# Tuning a nanobody against a CENP-V/GFA domain-containing protein

A leucine on one strand of the target, a CENP-V/GFA domain-containing protein, sits against three phenylalanines of the starting nanobody. Around it lie neighboring strands and loops that offer both nonpolar surface and hydrogen-bond partners.

Target sequence: MTFPQAFLGSCLCGAVIYQINSRPKALSHCHCSQCRKSHGAAFASYGSVPSADLQLLQGADDIKAYRSSEEVLRQFCSHCGSSLFWSRRQGEFADWISIALGTLDTPFTSDKQKHVEVLSKASWYDIQDHWPQRQSSSIE

Starting nanobody: QLQLVESGGGLVQAGGSLRLSCTASGSPYFWGWFRQGPGKEREFVAVIVVYTDKTYYVDSVKGRFTISRDNAKNTLYLQMNSLKSEDTAVYYCAARQLGGGGYMYWGKGTRVTVSS

Co-folded model of the target and the binder:
Amino acid sequence: MTFPQAFLGSCLCGAVIYQINSRPKALSHCHCSQCRKSHGAAFASYGSVPSADLQLLQGADDIKAYRSSEEVLRQFCSHCGSSLFWSRRQGEFADWISIALGTLDTPFTSDKQKHVEVLSKASWYDIQDHWPQRQSSSIE
Amino acid sequence: QLQLVESGGGLVQAGGSLRLSCTASGSPYFWGWFRQGPGKEREFVAVIVVYTDKTYYVDSVKGRFTISRDNAKNTLYLQMNSLKSEDTAVYYCAARQLGGGGYMYWGKGTRVTVSS
Repeated sequence: MTFPQAFLGSCLCGAVIYQINSRPKALSHCHCSQCRKSHGAAFASYGSVPSADLQLLQGADDIKAYRSSEEVLRQFCSHCGSSLFWSRRQGEFADWISIALGTLDTPFTSDKQKHVEVLSKASWYDIQDHWPQRQSSSIE
Repeated sequence: QLQLVESGGGLVQAGGSLRLSCTASGSPYFWGWFRQGPGKEREFVAVIVVYTDKTYYVDSVKGRFTISRDNAKNTLYLQMNSLKSEDTAVYYCAARQLGGGGYMYWGKGTRVTVSS
């Protein structure tokens, strides 16, 4: 039995600190318009873990949520605006949570990533890496 | 730029103790220890939030490791007791600095080897 690996993350101002107790999976770079607007960026990078593996160490009261569609909840720090978590209300993946990978403090690498929603890609950005590109797929 | 310099690593028998030190050149507000064991990725060990002095530990070290700091010396400590072979790793000091844009600065690491 190997030791469970723990990854530490936090928002920009440090008010929110979290731990995930499993390795993020299904790494995706989402180019959809909601991700671009919510992050102010060309795309948003997420990795997913079972919700039970996310532990808030500090700052639960400093997290605000925005329901960007009937199914999707986007959580962020109320003080600094850092995007933290993405989740679905119901359905097949309701017991998973996606981590905004830019908020991880523990170094993390992956040899399996993908770009999704590339038909909505920002006009000023060109994808230059070798990861697979999918024209439509939602971050659940 | 924040510079972090670790010291105190070494060879110790299982059940023994070591104290690691990390001296900072700036004003850390989120300061902690991470480690990388043989063939493993770097993992979280312990952090202190300077504003509140609250500390957080990975479960595998709770009750055995204590993180603390000396403000006057701008130094972070990790007291490691009841050491086990699985604690063998390179231990890295890491911190965020006020005004540093959220960037995590890393030391070069100090090696800890726990022999049975």

Each step compares a variant with the baseline, the best design so far. Numbering runs sequentially along each chain, without an antibody scheme. All structures and binding effects here are computed, and it would take experiments to confirm them.

## Step 1: Val49→Trp and Arg96→Tyr

The binder's Val49 grazes target Ile17 and Gln58. Its Arg96 hydrogen-bonds to target Ser10 and the Cys11 backbone, and forms a salt bridge with Asp105. Replacing both with aromatics is predicted to impair binding, and no reliable pose emerges. Losing arginine's polar links is a plausible cause, though tryptophan's bulk could also contribute.

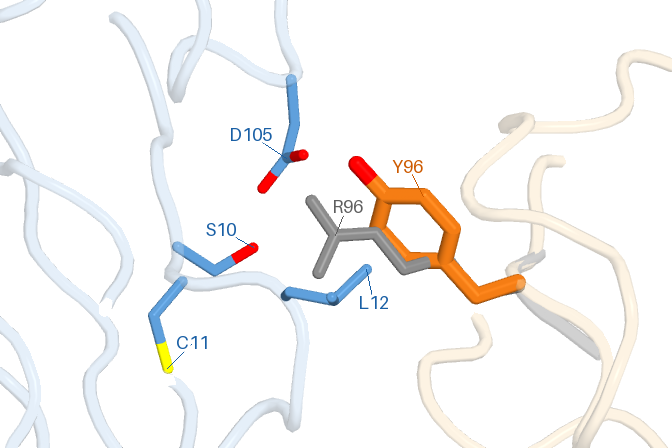
Arg96→Tyr overlaid on the earlier pose, with the old side chain gray, the new one orange, and target Ser10, Cys11, Leu12 and Asp105 blue. Dashes in these pictures mark polar contacts in a single prediction; the text counts only contacts that most of the models share.

## Step 2: Tyr51→Ser

Binder Tyr51, which has no consistent target contact, shrinks to serine. Computed binding goes up, and this variant becomes the baseline. Serine finds no steady partner in this model either, but binder Val58 now rests against target Ala6. Removing the ring may let the surfaces settle together.

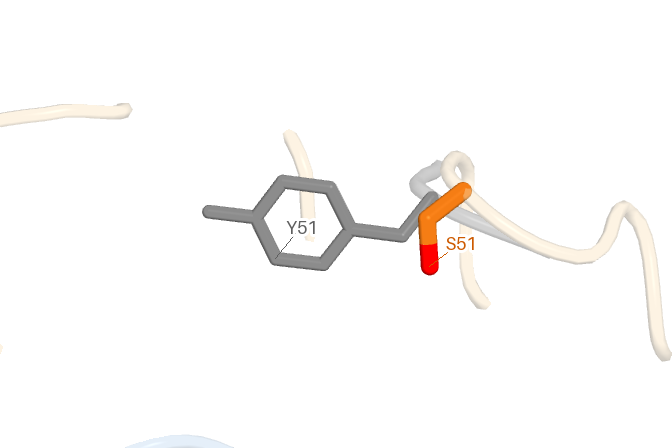
Tyr51→Ser, with no target residue near enough to show.

## Step 3: Gly101→His

Histidine replaces binder Gly101, which only brushes target Leu12. The substitution is predicted to be harmless but brings no clear gain, so glycine stays. Binder Val47 picks up a contact with target Leu8, while histidine itself still just skims Leu12, apparently adding little.

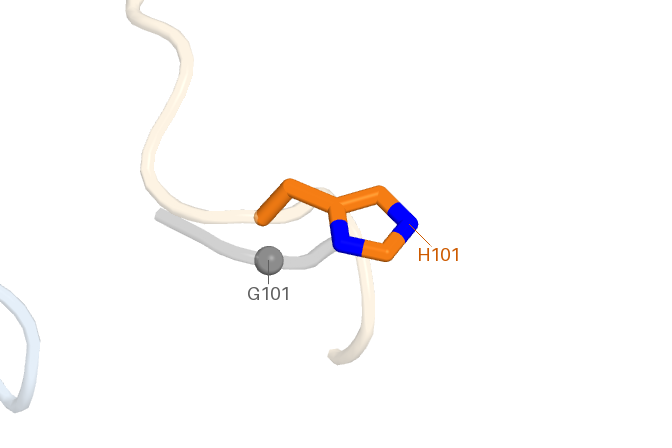
Gly101→His, with no target residue close enough to draw.

## Step 4: Gly102→Lys

Next door, binder Gly102 also lightly touches target Leu12. With lysine here, computed binding goes down sharply. The variant has no dependable pose, perhaps because the loop needs glycine's small size or backbone freedom.

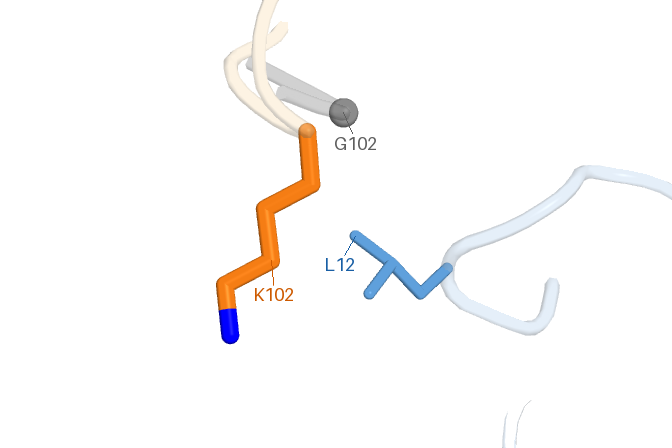
Gly102→Lys overlaid on the earlier pose, beside target Leu12.

## Step 5: Tyr56→Glu

Binder Tyr56 lies against target Leu57 and hydrogen-bonds to its backbone and to Gln58. Glutamate in its place is predicted to be harmful. It still touches Leu57 but trades those bonds for one to target Gln55. Despite new contacts elsewhere, binder Phe44 loses its backbone hydrogen bond with target Ala6. Tyrosine's ring and hydroxyl probably suit this strand better.

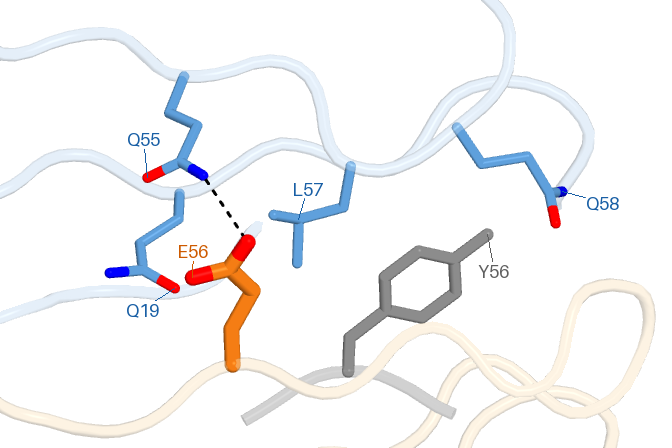
Tyr56→Glu among target Gln19, Gln55, Leu57 and Gln58.

## Step 6: Gly102→Met

Binder Gly102, at the fringe of target Leu12, now becomes methionine. This is predicted to impair binding severely, again leaving no trustworthy pose. Since methionine is neutral, lysine's charge is unlikely to be the whole explanation for step 4.

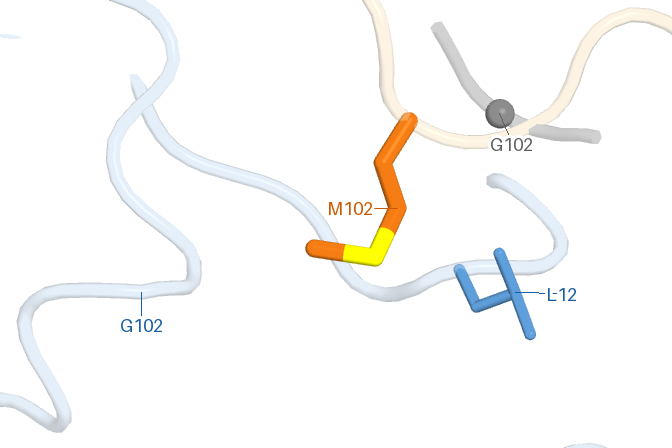
Binder Gly102→Met near target Leu12 and the target's own Gly102.

## Step 7: Tyr29→Phe

This substitution removes the hydroxyl from binder Tyr29, which makes glancing contact with target Leu12 and Cys13. It is predicted to be helpful and joins Ser51 in the baseline.

Phe29 settles against target Gly14, where the lack of a side chain may welcome a plain ring. Binder Phe30 gains contact with target Asp105, and binder Val47 with target Leu8. The binder's Arg96 trades its Asp105 salt bridge for a hydrogen bond to the target's Leu12 backbone, while its Phe44 loses the backbone bond to target Ala6.

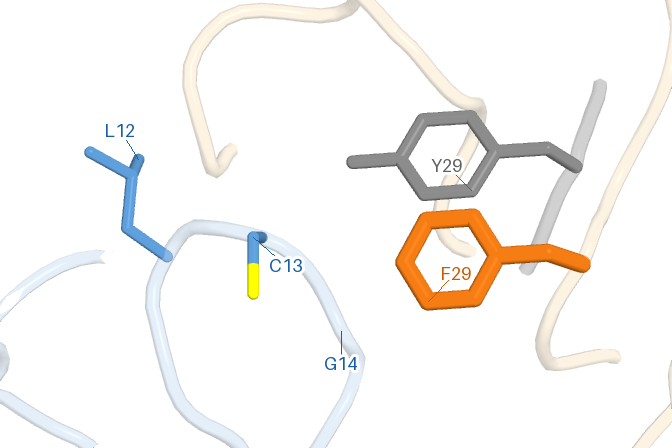
Tyr29→Phe beside target Leu12, Cys13 and Gly14.

## Step 8: Phe30→Ile and Met104→Asp

Binder Phe30 contacts target Leu8, Ile17 and Asp105, and binder Met104 leans on the same aspartate. Changing both is predicted to be very harmful, and the pose becomes uncertain. The new aspartate may repel Asp105, or isoleucine may fit poorly, but the pair cannot separate these effects.

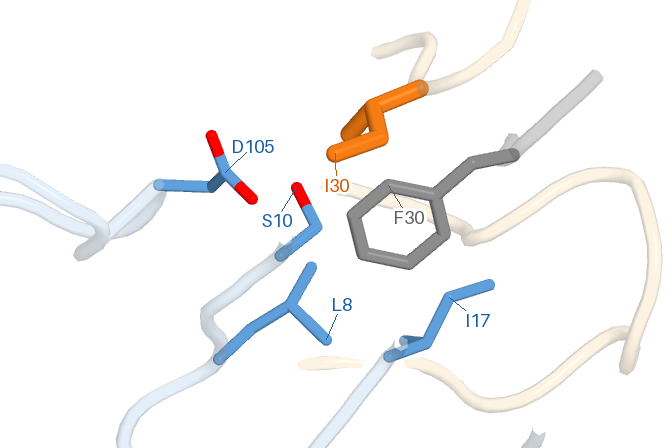
Phe30→Ile with target Leu8, Ser10, Ile17 and Asp105.

## Step 9: Ser51→Gln and Arg96→Met

In the current baseline, binder Ser51 hydrogen-bonds to target Gln58, and binder Arg96 to target Ser10 and the backbones of Cys11 and Leu12. Computed binding goes down steeply when both are replaced. No convincing pose remains. Methionine's side chain cannot donate arginine's hydrogen bonds, and glutamine may be too long for position 51.

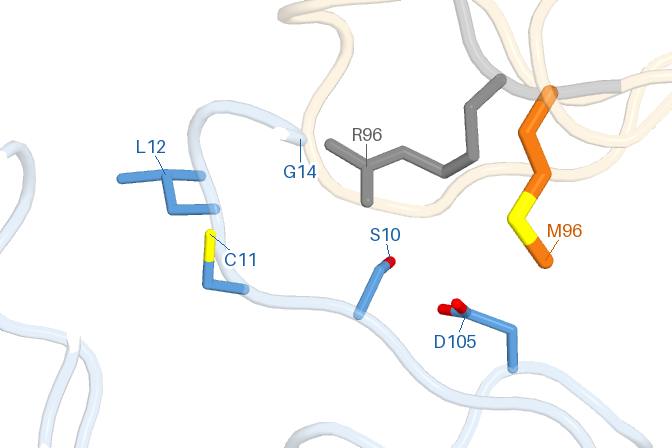
Arg96→Met with target Ser10, Cys11, Leu12, Gly14 and Asp105.

## Step 10: Tyr56→Met

Methionine takes over from binder Tyr56, which touches target Leu57 and bonds to its backbone. The change is predicted to impair binding. Methionine keeps the packing but not the hydrogen bond, and binder Phe30 loses contact with target Asp105. Binder Lys54 now bonds to the Leu57 backbone, apparently without making up for the missing tyrosine.

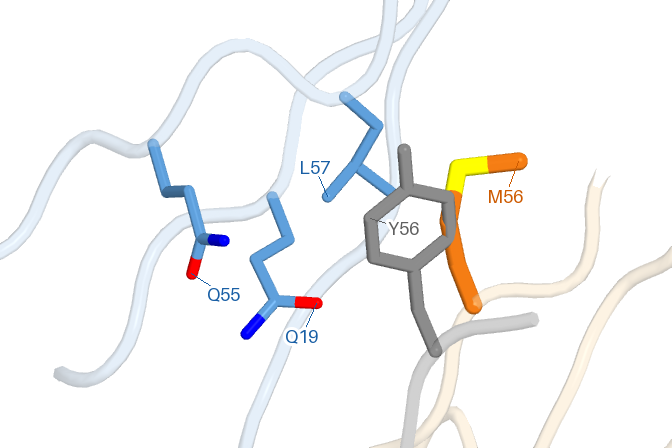
Tyr56→Met near target Gln19, Gln55 and Leu57.

## Step 11: Phe30→Glu and Tyr56→Trp

Two binder aromatics change: Phe30, against target Leu8, Ile17 and Asp105, and Tyr56, against target Leu57. The pair is predicted to be strongly harmful and yields no reliable pose. A negative charge between nonpolar residues and an aspartate is probably costly, and tryptophan may not reproduce tyrosine's hydrogen bond.

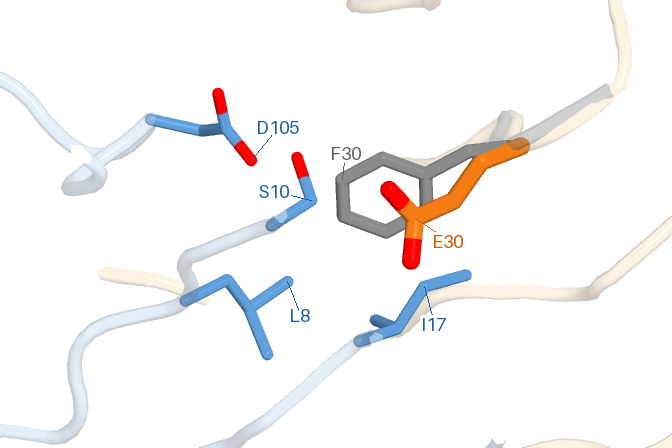
Phe30→Glu overlaid on the earlier pose, with target Leu8, Ser10, Ile17 and Asp105.

## Step 12: Phe30→Gln and Val47→Phe

Binder Phe30 and Val47 share target Leu8, with Phe30 also reaching Ile17 and Asp105. With glutamine and phenylalanine in their places, computed binding goes down. Phe47 keeps the Leu8 contact, but Gln30 exchanges its packing for a hydrogen bond to the backbone of target Gly14, which binder Phe29 no longer touches. Contacts gained elsewhere seem not to repay the lost packing.

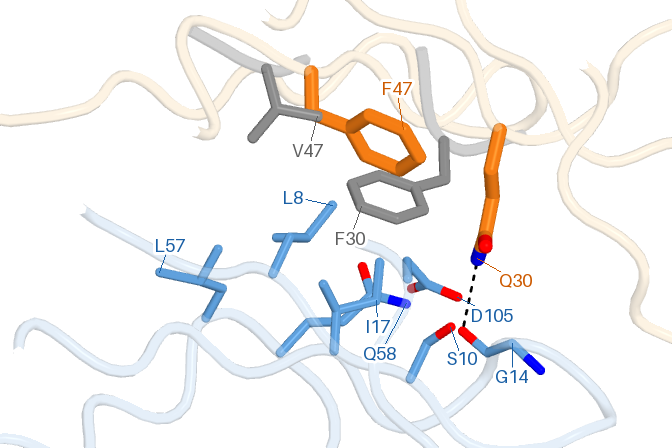
Phe30→Gln and Val47→Phe amid target residues including Leu8, Gly14, Ile17 and Asp105.

## Step 13: Val49→Asn and Met104→His

Binder Val49 sits against target Ile17 and Gln58, and binder Met104 against target Asp105. Making both more polar is predicted to impair binding. Asn49 only grazes Gln58, His104 has no stable partner, and the pose shifts. Some contacts form elsewhere, but binder Phe29 and Phe30 lose target Gly14 and Asp105, respectively. Either substitution could have loosened the fit.

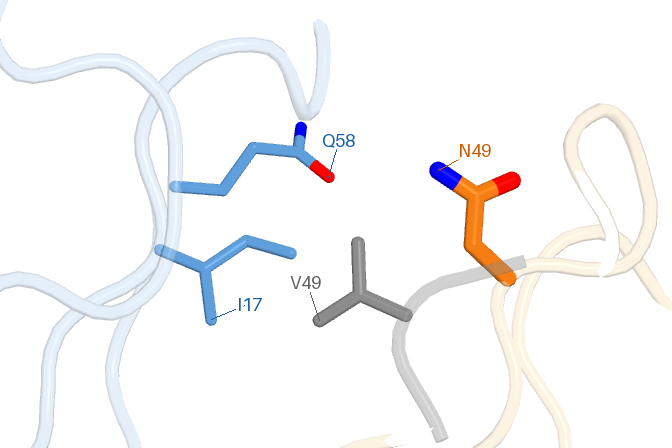
Val49→Asn beside target Ile17 and Gln58.

## Step 14: Gly101→Phe

Binder Gly101, in faint contact with target Leu12, becomes phenylalanine. This is predicted to be harmful. The ring gains no firmer hold on Leu12, while binder Ser60 meets target Phe3 and binder Val58 leaves target Ala6. These contacts do not clearly explain why histidine is tolerated here and phenylalanine is not.

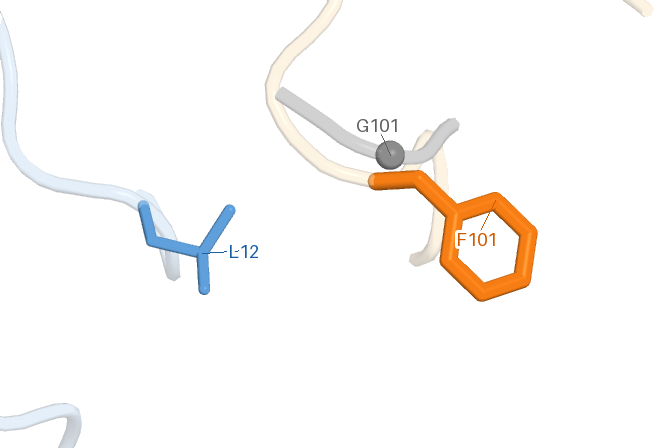
Gly101→Phe near target Leu12.

## Step 15: Phe30→Leu and Leu98→Ile

Leucine replaces binder Phe30 against target Leu8, Ile17 and Asp105, and isoleucine replaces binder Leu98, which skims target Cys13. Together they are predicted to improve binding greatly, and both enter the baseline.

Leu30 keeps Leu8 and Ile17, Ile98 makes no lasting contact, and binder Phe44 comes off Leu8. Leucine may fit the nonpolar patch more comfortably, or isoleucine may help shape its own loop. The contacts do not account for so large a gain, and neither substitution can take sole credit.

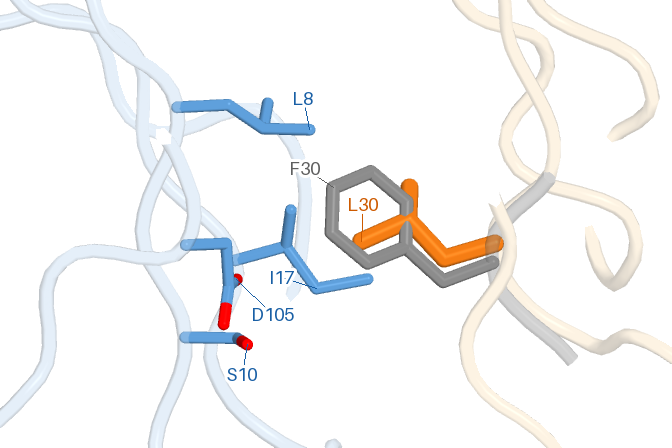
Phe30→Leu with target Leu8, Ser10, Ile17 and Asp105.

## Step 16: Gly102→Tyr

Binder Gly102, still just brushing target Leu12, becomes tyrosine. Computed binding goes down by a wide margin. The ring does pack against Leu12, and new backbone hydrogen bonds form elsewhere. However, binder Val49 loses target Ile17 and Gln58, and binder Ser51 loses its bond to Gln58. Making room for a side chain here may pull another part of the interface away.

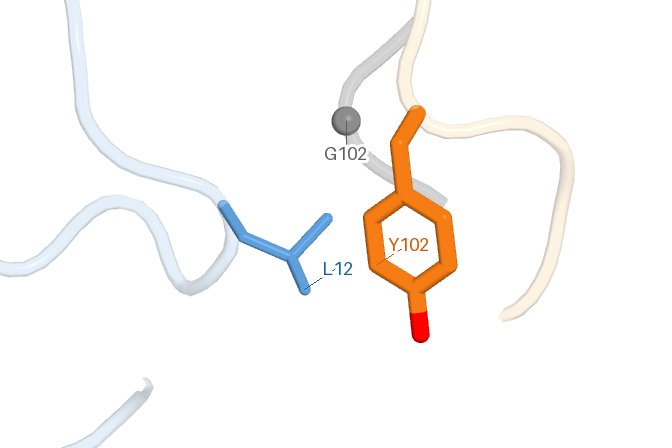
Gly102→Tyr beside target Leu12.

## Step 17: Phe29→Tyr

Binder Phe29, resting on target Gly14, regains its hydroxyl. The substitution is predicted to impair binding substantially. Tyrosine still contacts Gly14, so the contacts offer no clear explanation. The direction agrees with step 7, suggesting that the hydroxyl is poorly accommodated.

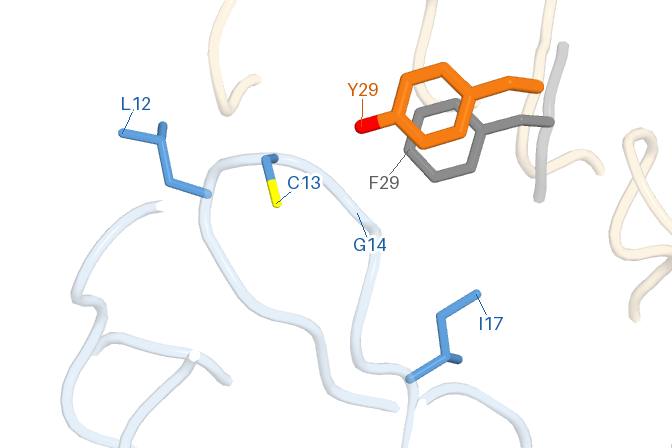
Phe29→Tyr with target Leu12, Cys13, Gly14 and Ile17.

## The resulting design

The best design is the one from step 15, carrying Tyr29→Phe, Phe30→Leu, Tyr51→Ser and Leu98→Ile. Its predicted binding is far better than that of the start, and its interface is modelled with confidence.

Final sequence: QLQLVESGGGLVQAGGSLRLSCTASGSPFLWGWFRQGPGKEREFVAVIVVSTDKTYYVDSVKGRFTISRDNAKNTLYLQMNSLKSEDTAVYYCAARQIGGGGYMYWGKGTRVTVSS

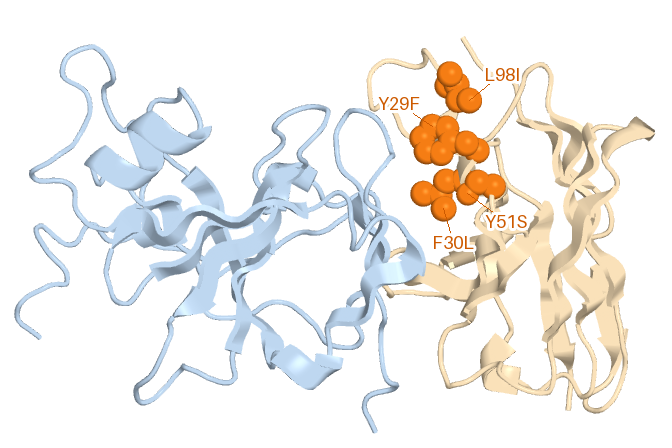
The final complex, with the target pale blue, the binder pale orange, and side chains that differ from the start as orange spheres.

## What this target wants

The predictions favor nonpolar cover for target Leu8 and Ile17, supplied by binder Leu30, Phe34, Val47 and Val49, with Phe29 against target Gly14. Around this center, binder Phe44 and Val58 meet target Ala6, binder Arg42 and Trp106 meet target Pro107, and binder Met104 meets target Asp105.

They also favor well-placed polar groups. Binder Arg96 bonds to target Ser10 and the adjoining loop backbone, the small Ser51 reaches target Gln58, and binder Glu41 pairs with target Arg23. Beside target Leu57, tyrosine at binder position 56 fares better than glutamate or methionine.

In the binder, the predictions argue most clearly against replacing Gly102 or putting tyrosine at 29, and also against phenylalanine at 101. Variants that lose Arg96, or place polar residues at 30, 49 or 104, fare worse too, though that evidence comes only from paired substitutions.